Design review of a minibinder against a YqcC-like domain-containing protein

The target is a YqcC-like domain-containing protein from Gammaproteobacteria.

Target sequence: MRLPKEQQTSILLTQLSQELEMLTLWQQCRPNLCEMASTLPFHYDTLTFEQWLQFVFIERINLMIEENQPLPSEILLLPMAEESFKKLGNKANNLIDIIAQLDCLFSGHDD

Starting binder sequence: SKEELLEELSEFFQRMKRQAFTLVYALVNEVVDKEEVKKYFEEWQKETRKELEEMAEKIKKEGENSEEQIELLERIEESFKAATKFFEFLAQ

Predicted complex (target, then binder):
Amino acid sequence: MRLPKEQQTSILLTQLSQELEMLTLWQQCRPNLCEMASTLPFHYDTLTFEQWLQFVFIERINLMIEENQPLPSEILLLPMAEESFKKLGNKANNLIDIIAQLDCLFSGHDD
Amino acid sequence: SKEELLEELSEFFQRMKRQAFTLVYALVNEVVDKEEVKKYFEEWQKETRKELEEMAEKIKKEGENSEEQIELLERIEESFKAATKFFEFLAQ
């Protein structure tokens, strides 16, 4: 009937990656780890939300799915996304919709 | 003023988010020793809670029919809790 939660999540993460690319928010190079280490603890505000999505959230959740590990029981991304992308206005509508679907998927299920 | 406090809350939200994101990245990629990241995360939690309390008091003191301010603060608090849970999930 419905796809398993892991498969639904994987589809949404693919859509998320594609949308980030379309909006030119997907970068080719990872953040420099040595520079980040030198800024802790004083400058640990360097990663943007789109960088975190690309290099933490998408990667870790996909890895958990591939390794058949439990997914987080609760995720809430939408407030952070709305604040982070508000300057994009309507250009971010599809991106926000994908993130809302991820929050919905992880917040609970219909009976 | 209402607009000035909303801007202050928004700037705080942006800063808090970026700090949380960076700490999770450091944890996952072992940028420094894992126990050091956990110490930085605990300090971040303490400072962020203190700032949230200060913002809440400022809203009460300067509140000008401030449902928007209260709603934004509530979203910040929800995001702080969610970021904390995600870090703890990955750190286990």

All structures and binding effects here are computed, not measured, and they may be mistaken.

Round 1 changes the binder's phenylalanine 21 to lysine and tryptophan 44 to isoleucine, for a large predicted loss. In the template, the best design so far, Phe21 sits on the first helix against the target's Leu47, Thr48, Phe49, Trp52 and Met80. Trp44, on the second helix, has no consistent target contact. The mutant cannot be placed reliably on the target. A charge in that mostly hydrophobic patch is a likely cause, though losing Trp44 could also disturb the binder's fold.

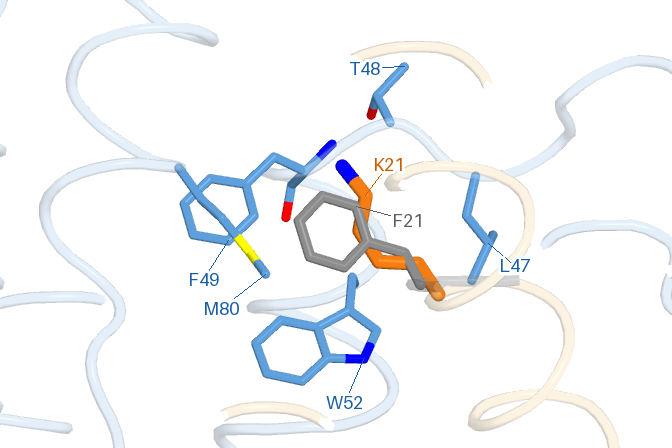
Phenylalanine 21 to lysine beside the target's Leu47, Phe49, Trp52 and Met80, with the old side chain gray, the new one orange and target residues blue. Throughout, dashed lines are the polar contacts of just the one model drawn; only those that persist from model to model count as bonds in the text.

Round 2 makes three mutations on the binder's third helix: arginine 75 to histidine, phenylalanine 86 to leucine and leucine 90 to glutamine. The modelled interaction gets much weaker. In the template, Arg75 lies against the target's Pro79 and forms a salt bridge with its Glu82, Phe86 meets its Trp52, Phe57 and Pro72, and Leu90 grazes its Arg60 and Met64. The mutant's position is uncertain. A lost charge pair and reduced hydrophobic surface could both matter, but their effects cannot be separated.

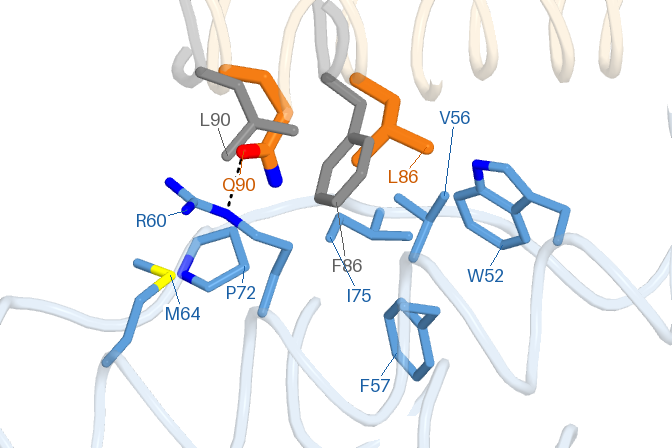
Phenylalanine 86 to leucine and leucine 90 to glutamine, with the target's Trp52, Phe57, Arg60, Met64 and Pro72.

Round 3 changes phenylalanine 21 to alanine, and the result is a predicted loss. Of the target patch that the ring covers, alanine reaches only Trp52. The binder's Thr22 picks up the target's Met36, while its Phe86 loses the target's Pro72. A methyl group is nonpolar but apparently too small for this space.

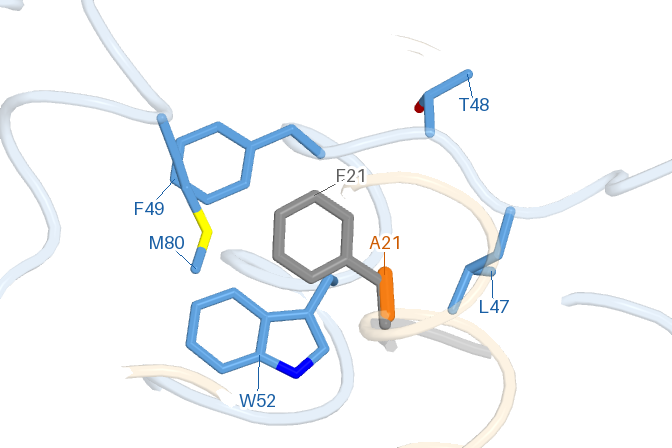
Phenylalanine 21 to alanine, with the target's Leu47, Thr48, Phe49, Trp52 and Met80.

In round 4, phenylalanine 13 to aspartate makes the modelled interaction far weaker. The template's Phe13, on the first helix, rests against the target's Met80 and Glu83. No dependable complex emerges for the mutant. Aspartate probably fails on two grounds, removing cover from the methionine and putting a negative charge next to the glutamate.

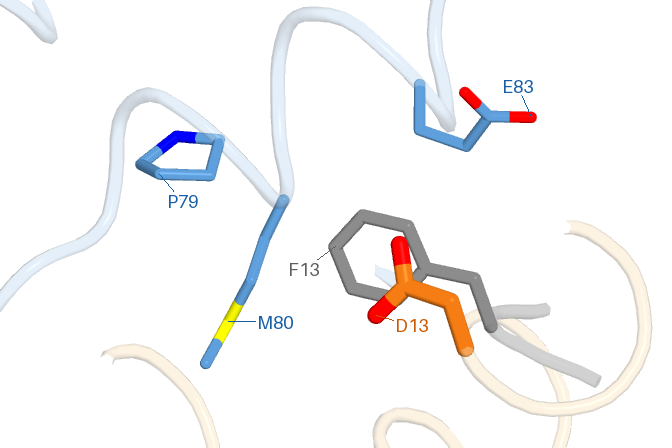
Phenylalanine 13 to aspartate, with the target's Pro79, Met80 and Glu83.

Round 5 tries phenylalanine 21 to serine, and the modelled interaction weakens. Like alanine, serine keeps only the target's Trp52. The binder's Lys17 and Phe86 gain the target's Phe49 and Ile75 respectively, but Lys17 loses its hydrogen bond to the target's Ser84. The binder's Asn29 and Ser79 also come away from the target's Leu33 and Met80. These shifts suggest that the large ring helps seat the whole binder.

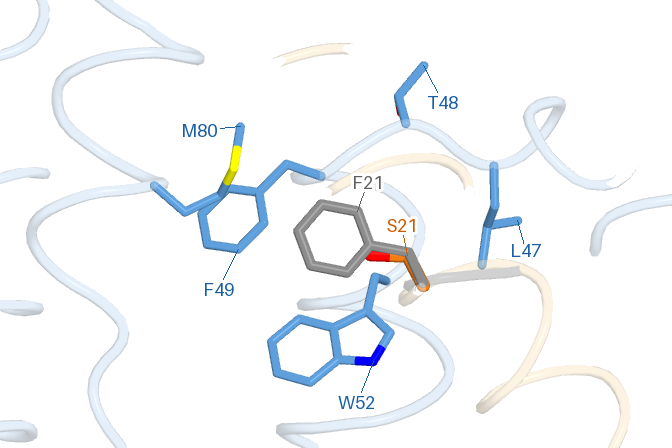
Phenylalanine 21 to serine, with the target's Leu47, Thr48, Phe49, Trp52 and Met80.

Round 6 changes glutamine 19 to valine, leaving the modelled interaction about the same. Gln19, on the binder's first helix, only brushes the target's Tyr44, and valine makes no lasting contact. Extra hydrophobicity seems to offer little at this edge, and the template keeps its glutamine.

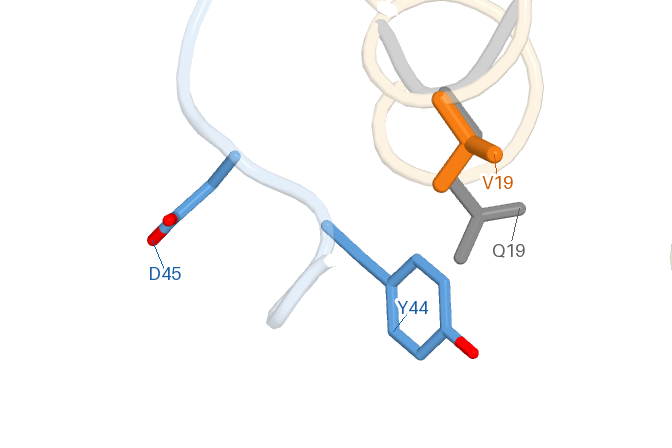
Glutamine 19 to valine, near the target's Tyr44 and Asp45.

Round 7 pairs threonine 22 to phenylalanine with serine 79 to phenylalanine, giving a large predicted loss. In the template, Thr22 hydrogen-bonds to the backbone of the target's Leu47, and Ser79, on the third helix, sits against the target's Met80. The mutant has no well-defined placement. Phenylalanine lacks the hydroxyl for that bond, and either ring may crowd a spot suited to a small residue.

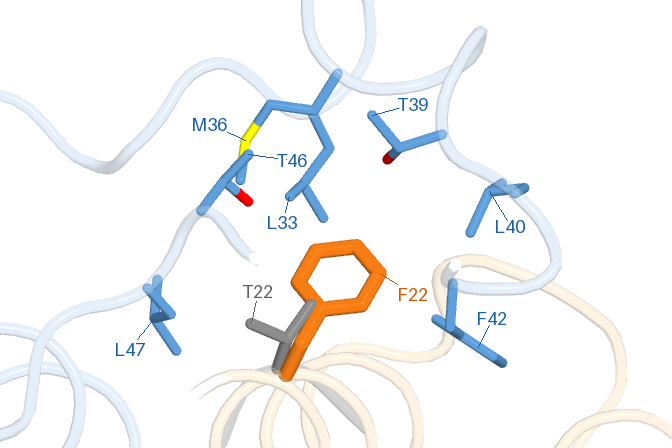
Threonine 22 to phenylalanine, with the target's Leu33, Met36, Phe42, Thr46 and Leu47.

Round 8 combines phenylalanine 13 to valine, valine 28 to arginine and tyrosine 40 to methionine. The predicted loss is large. In the template, Phe13 covers the target's Met80 and Glu83, Val28 touches its Arg60, and the second helix's Tyr40 lies on its Leu40 and Pro41. The mutant's contacts are too uncertain to read. Removing aromatic surface and setting one arginine beside another are both plausible costs.

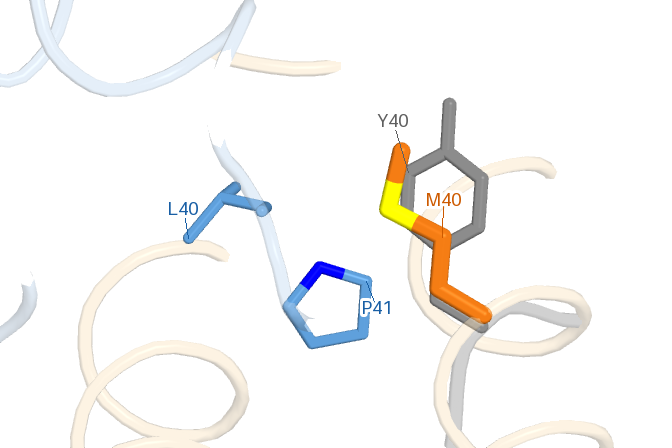
Tyrosine 40 to methionine, with the target's Leu40 and Pro41.

Round 9 changes phenylalanine 21 to valine, with a predicted loss. Valine holds the target's Leu47 and Trp52 but falls short of Thr48, Phe49 and Met80. The binder's Gln14 gains a hydrogen bond to the target's Glu83, and its Phe86 reaches the target's Ile75. However, the binder's Arg18 leaves the target's Thr48, and its Tyr25 loses a hydrogen bond to the target's Pro31 backbone. Hydrophobicity without the ring's reach appears insufficient.

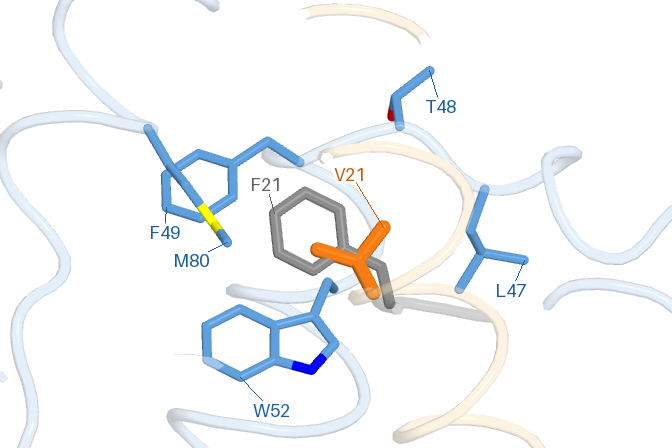
Phenylalanine 21 to valine, with the target's Leu47, Thr48, Phe49, Trp52 and Met80.

With phenylalanine 86 to tyrosine in round 10, the modelled interaction becomes much weaker. The template's ring lies among the target's Trp52, Phe57 and Pro72, whereas the mutant finds no trustworthy binding position. Only a hydroxyl has been added, which suggests that this nonpolar pocket lacks either room or a hydrogen-bond partner for it.

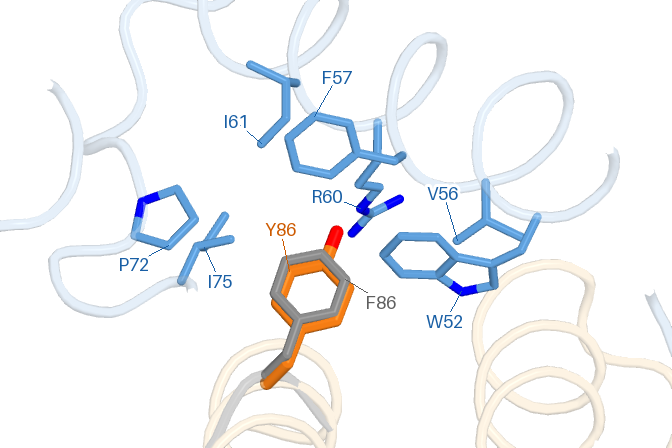
Phenylalanine 86 to tyrosine, with the target's Trp52, Phe57, Pro72 and Ile75.

Round 11 changes glutamate 78 to glutamine, and the modelled interaction gets stronger. Glu78, on the binder's third helix, hardly reaches the target's Leu76 and Pro79, while glutamine settles against Leu76. The side chains are similar in size, so the likely advantage is that a neutral amide tolerates a hydrophobic neighbour better than a carboxylate does. This design becomes the template.

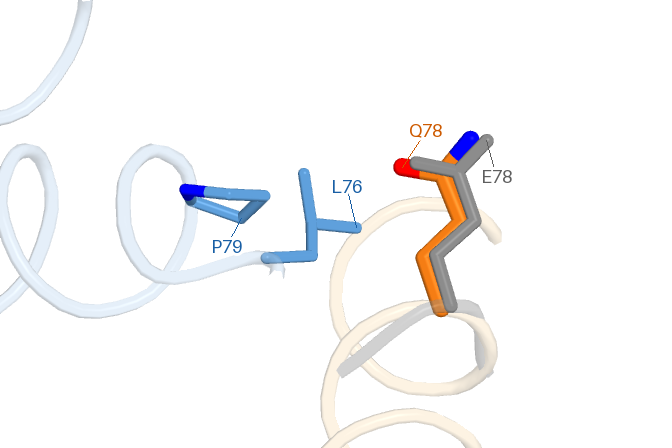
Glutamate 78 to glutamine, with the target's Leu76 and Pro79.

Round 12 changes glutamine 19 to threonine and valine 24 to glutamine, for a large predicted gain. Gln19 touches the target's His43 in the current template, whereas threonine only skims its Phe42. Val24, on the first helix, makes faint contact with the target's Trp52 and Val56, and the longer glutamine hydrogen-bonds to Trp52. The binder's Phe86 and Phe89 both gain the target's Ile61. The new bond is an attractive explanation, since tryptophan's ring NH can donate to an amide, but neither mutation is tested alone. Both enter the template.

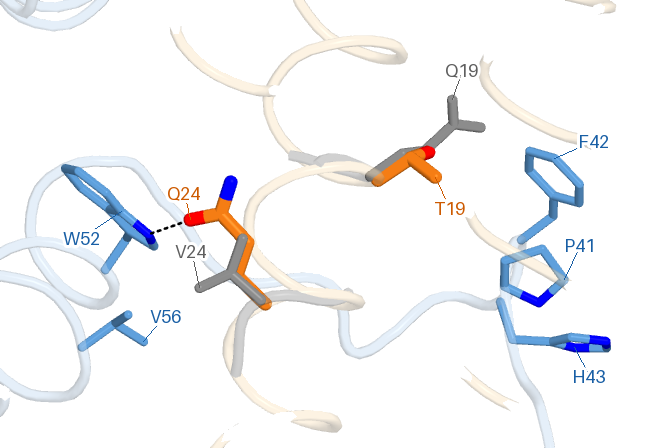
Glutamine 19 to threonine and valine 24 to glutamine, with the target's Phe42, His43, Trp52 and Val56.

Round 13 combines arginine 75 to tyrosine, glutamine 78 to lysine and phenylalanine 86 to tyrosine. The modelled interaction is far weaker. Tyr75 keeps the target's Pro79 but gives up the salt bridge with its Glu82, and Lys78 scarcely touches its Leu76. Tyr86 retains the target's Trp52 but trades Phe57 and Ile61 for Ile75. The binder's Phe13 and Ser79 also lose the target's Met80, and its Val32 loses the target's Leu40. Round 10 makes Tyr86 a strong suspect, though the other mutations may add to the cost.

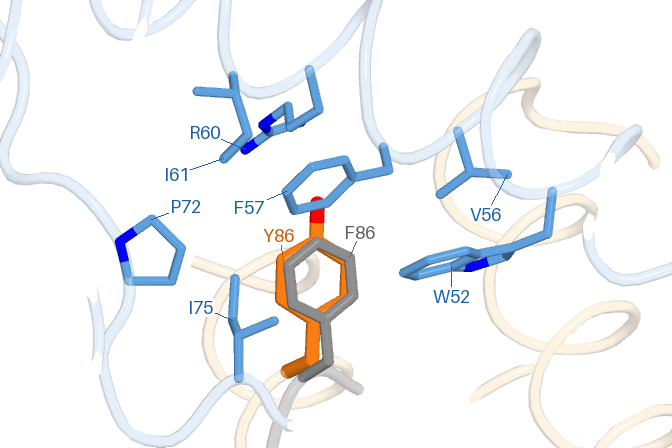
Phenylalanine 86 to tyrosine, with the target's Trp52, Phe57, Ile61 and Ile75.

In round 14, phenylalanine 13 to isoleucine and phenylalanine 89 to leucine together bring a large predicted loss. Ile13 keeps the target's Glu83 but no longer reaches Met80. Leu89, on the third helix, keeps the target's Met64 and Pro72 but drops Ile61. New contacts from the binder's Gln78 and Phe86 to the target's Pro79 and Ile75, respectively, do not compensate. Both replacements are hydrophobic, so size or shape is probably what is missing at one or both sites.

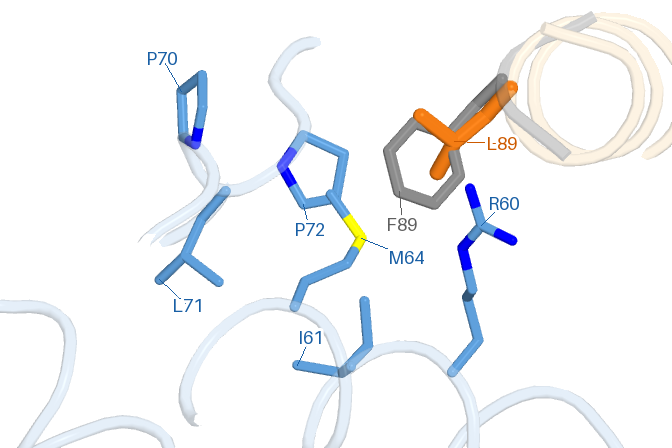
Phenylalanine 89 to leucine, with the target's Ile61, Met64 and Pro72.

Round 15 changes the binder's alanine 82 to glycine, and the modelled interaction gets weaker. Alanine's methyl group rests on the target's Leu76, which glycine barely reaches, and the binder's Phe13 loses the target's Met80. Even this small side chain seems to fill useful space. Glycine may also make the third helix less stable.

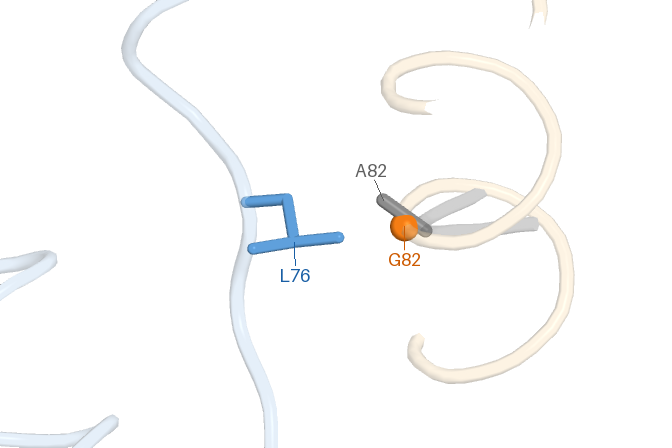
Alanine 82 to glycine, with the target's Leu76.

Round 16 applies phenylalanine 21 to alanine to the current template, producing a large predicted loss. Alanine touches the target's Leu47 and Trp52 but gives up Thr48, Phe49 and Met80. Nearby, the binder's Thr22 bonds to the target's Asp45 backbone, while its Leu23 and Gln24 lean on the target's Phe42 and Trp52 respectively. The binder's Val32 loses the target's Leu40, and its Phe86 loses the target's Ile61. The mutations adopted since round 3 evidently do not make the ring dispensable.

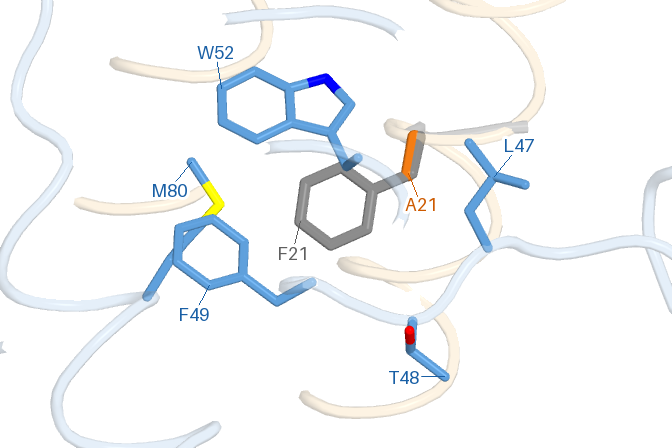
Phenylalanine 21 to alanine, with the target's Leu47, Thr48, Phe49, Trp52 and Met80.

Round 17 changes lysine 17 to isoleucine, asparagine 29 to glutamate and lysine 85 to leucine, giving a predicted gain. Ile17 stays on the target's Met80 but lacks lysine's hydrogen bond to Ser84. Glu29 stays on the target's Leu33 and replaces a hydrogen bond to Arg30 with a salt bridge. Leu85 gives up a salt bridge with the target's Glu74 and only grazes it. The binder's Ser10 and Gln14 gain hydrogen bonds to the target's Lys86 and Glu83 respectively, while its Tyr25 loses the target's Met36 and its Val31 loses the target's Leu33 and Ala37. The new charge pair and a nonpolar neighbour for Met80 may outweigh these losses, but no single mutation can be credited. All three are kept.

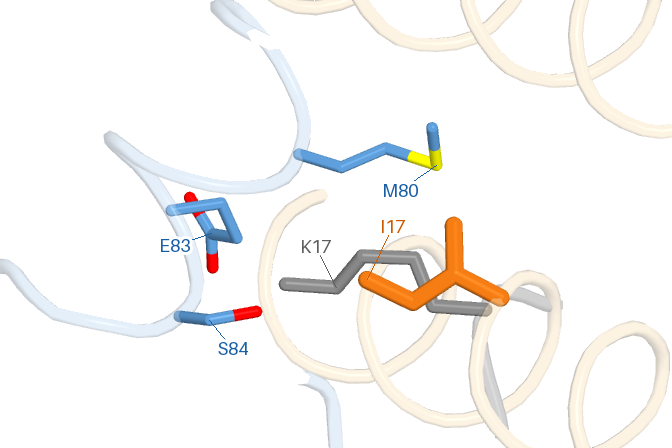
Lysine 17 to isoleucine, with the target's Met80, Glu83 and Ser84.

The round 17 design is the best overall, with a confidently modelled interface and a large predicted gain over the start. It carries Ile17, Thr19, Gln24, Glu29, Gln78 and Leu85.

Final binder sequence: SKEELLEELSEFFQRMIRTAFTLQYALVEEVVDKEEVKKYFEEWQKETRKELEEMAEKIKKEGENSEEQIELLERIEQSFKAATLFFEFLAQ

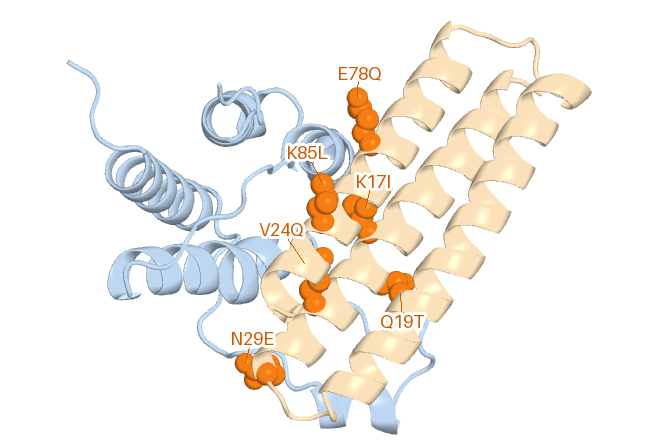
The final complex, with the target pale blue, the binder pale orange and the side chains that differ from the start as orange spheres.

The predictions favor a binder whose first and third helices lay phenylalanines on the target's hydrophobic surface. The best evidence is for Phe21, over the target's Phe49, Trp52 and Met80, and Phe86, against its Trp52, Phe57, Ile61 and Pro72. Phe13 by the target's Met80 also appears important, as may Phe89 by its Ile61 and Met64, although the latter changes only in combination. Alanine at binder position 82 and neutral glutamine at 78 suit the target's Leu76.

Around this core, the favored design matches polar groups to particular partners: Gln24 to the target's Trp52, Glu29 to its Arg30, Arg75 to its Glu82, Ser10 and Gln14 to its Glu83, and Thr22 and Tyr25 to its backbone. None of these is tested alone. The predictions argue against smaller side chains at binder position 21, aspartate at 13, tyrosine at 86 and glycine at 82, and, less certainly, against bulky rings at 22 and 79. Position 19 looks tolerant, and the salt bridge from position 85 can be given up within an overall predicted gain.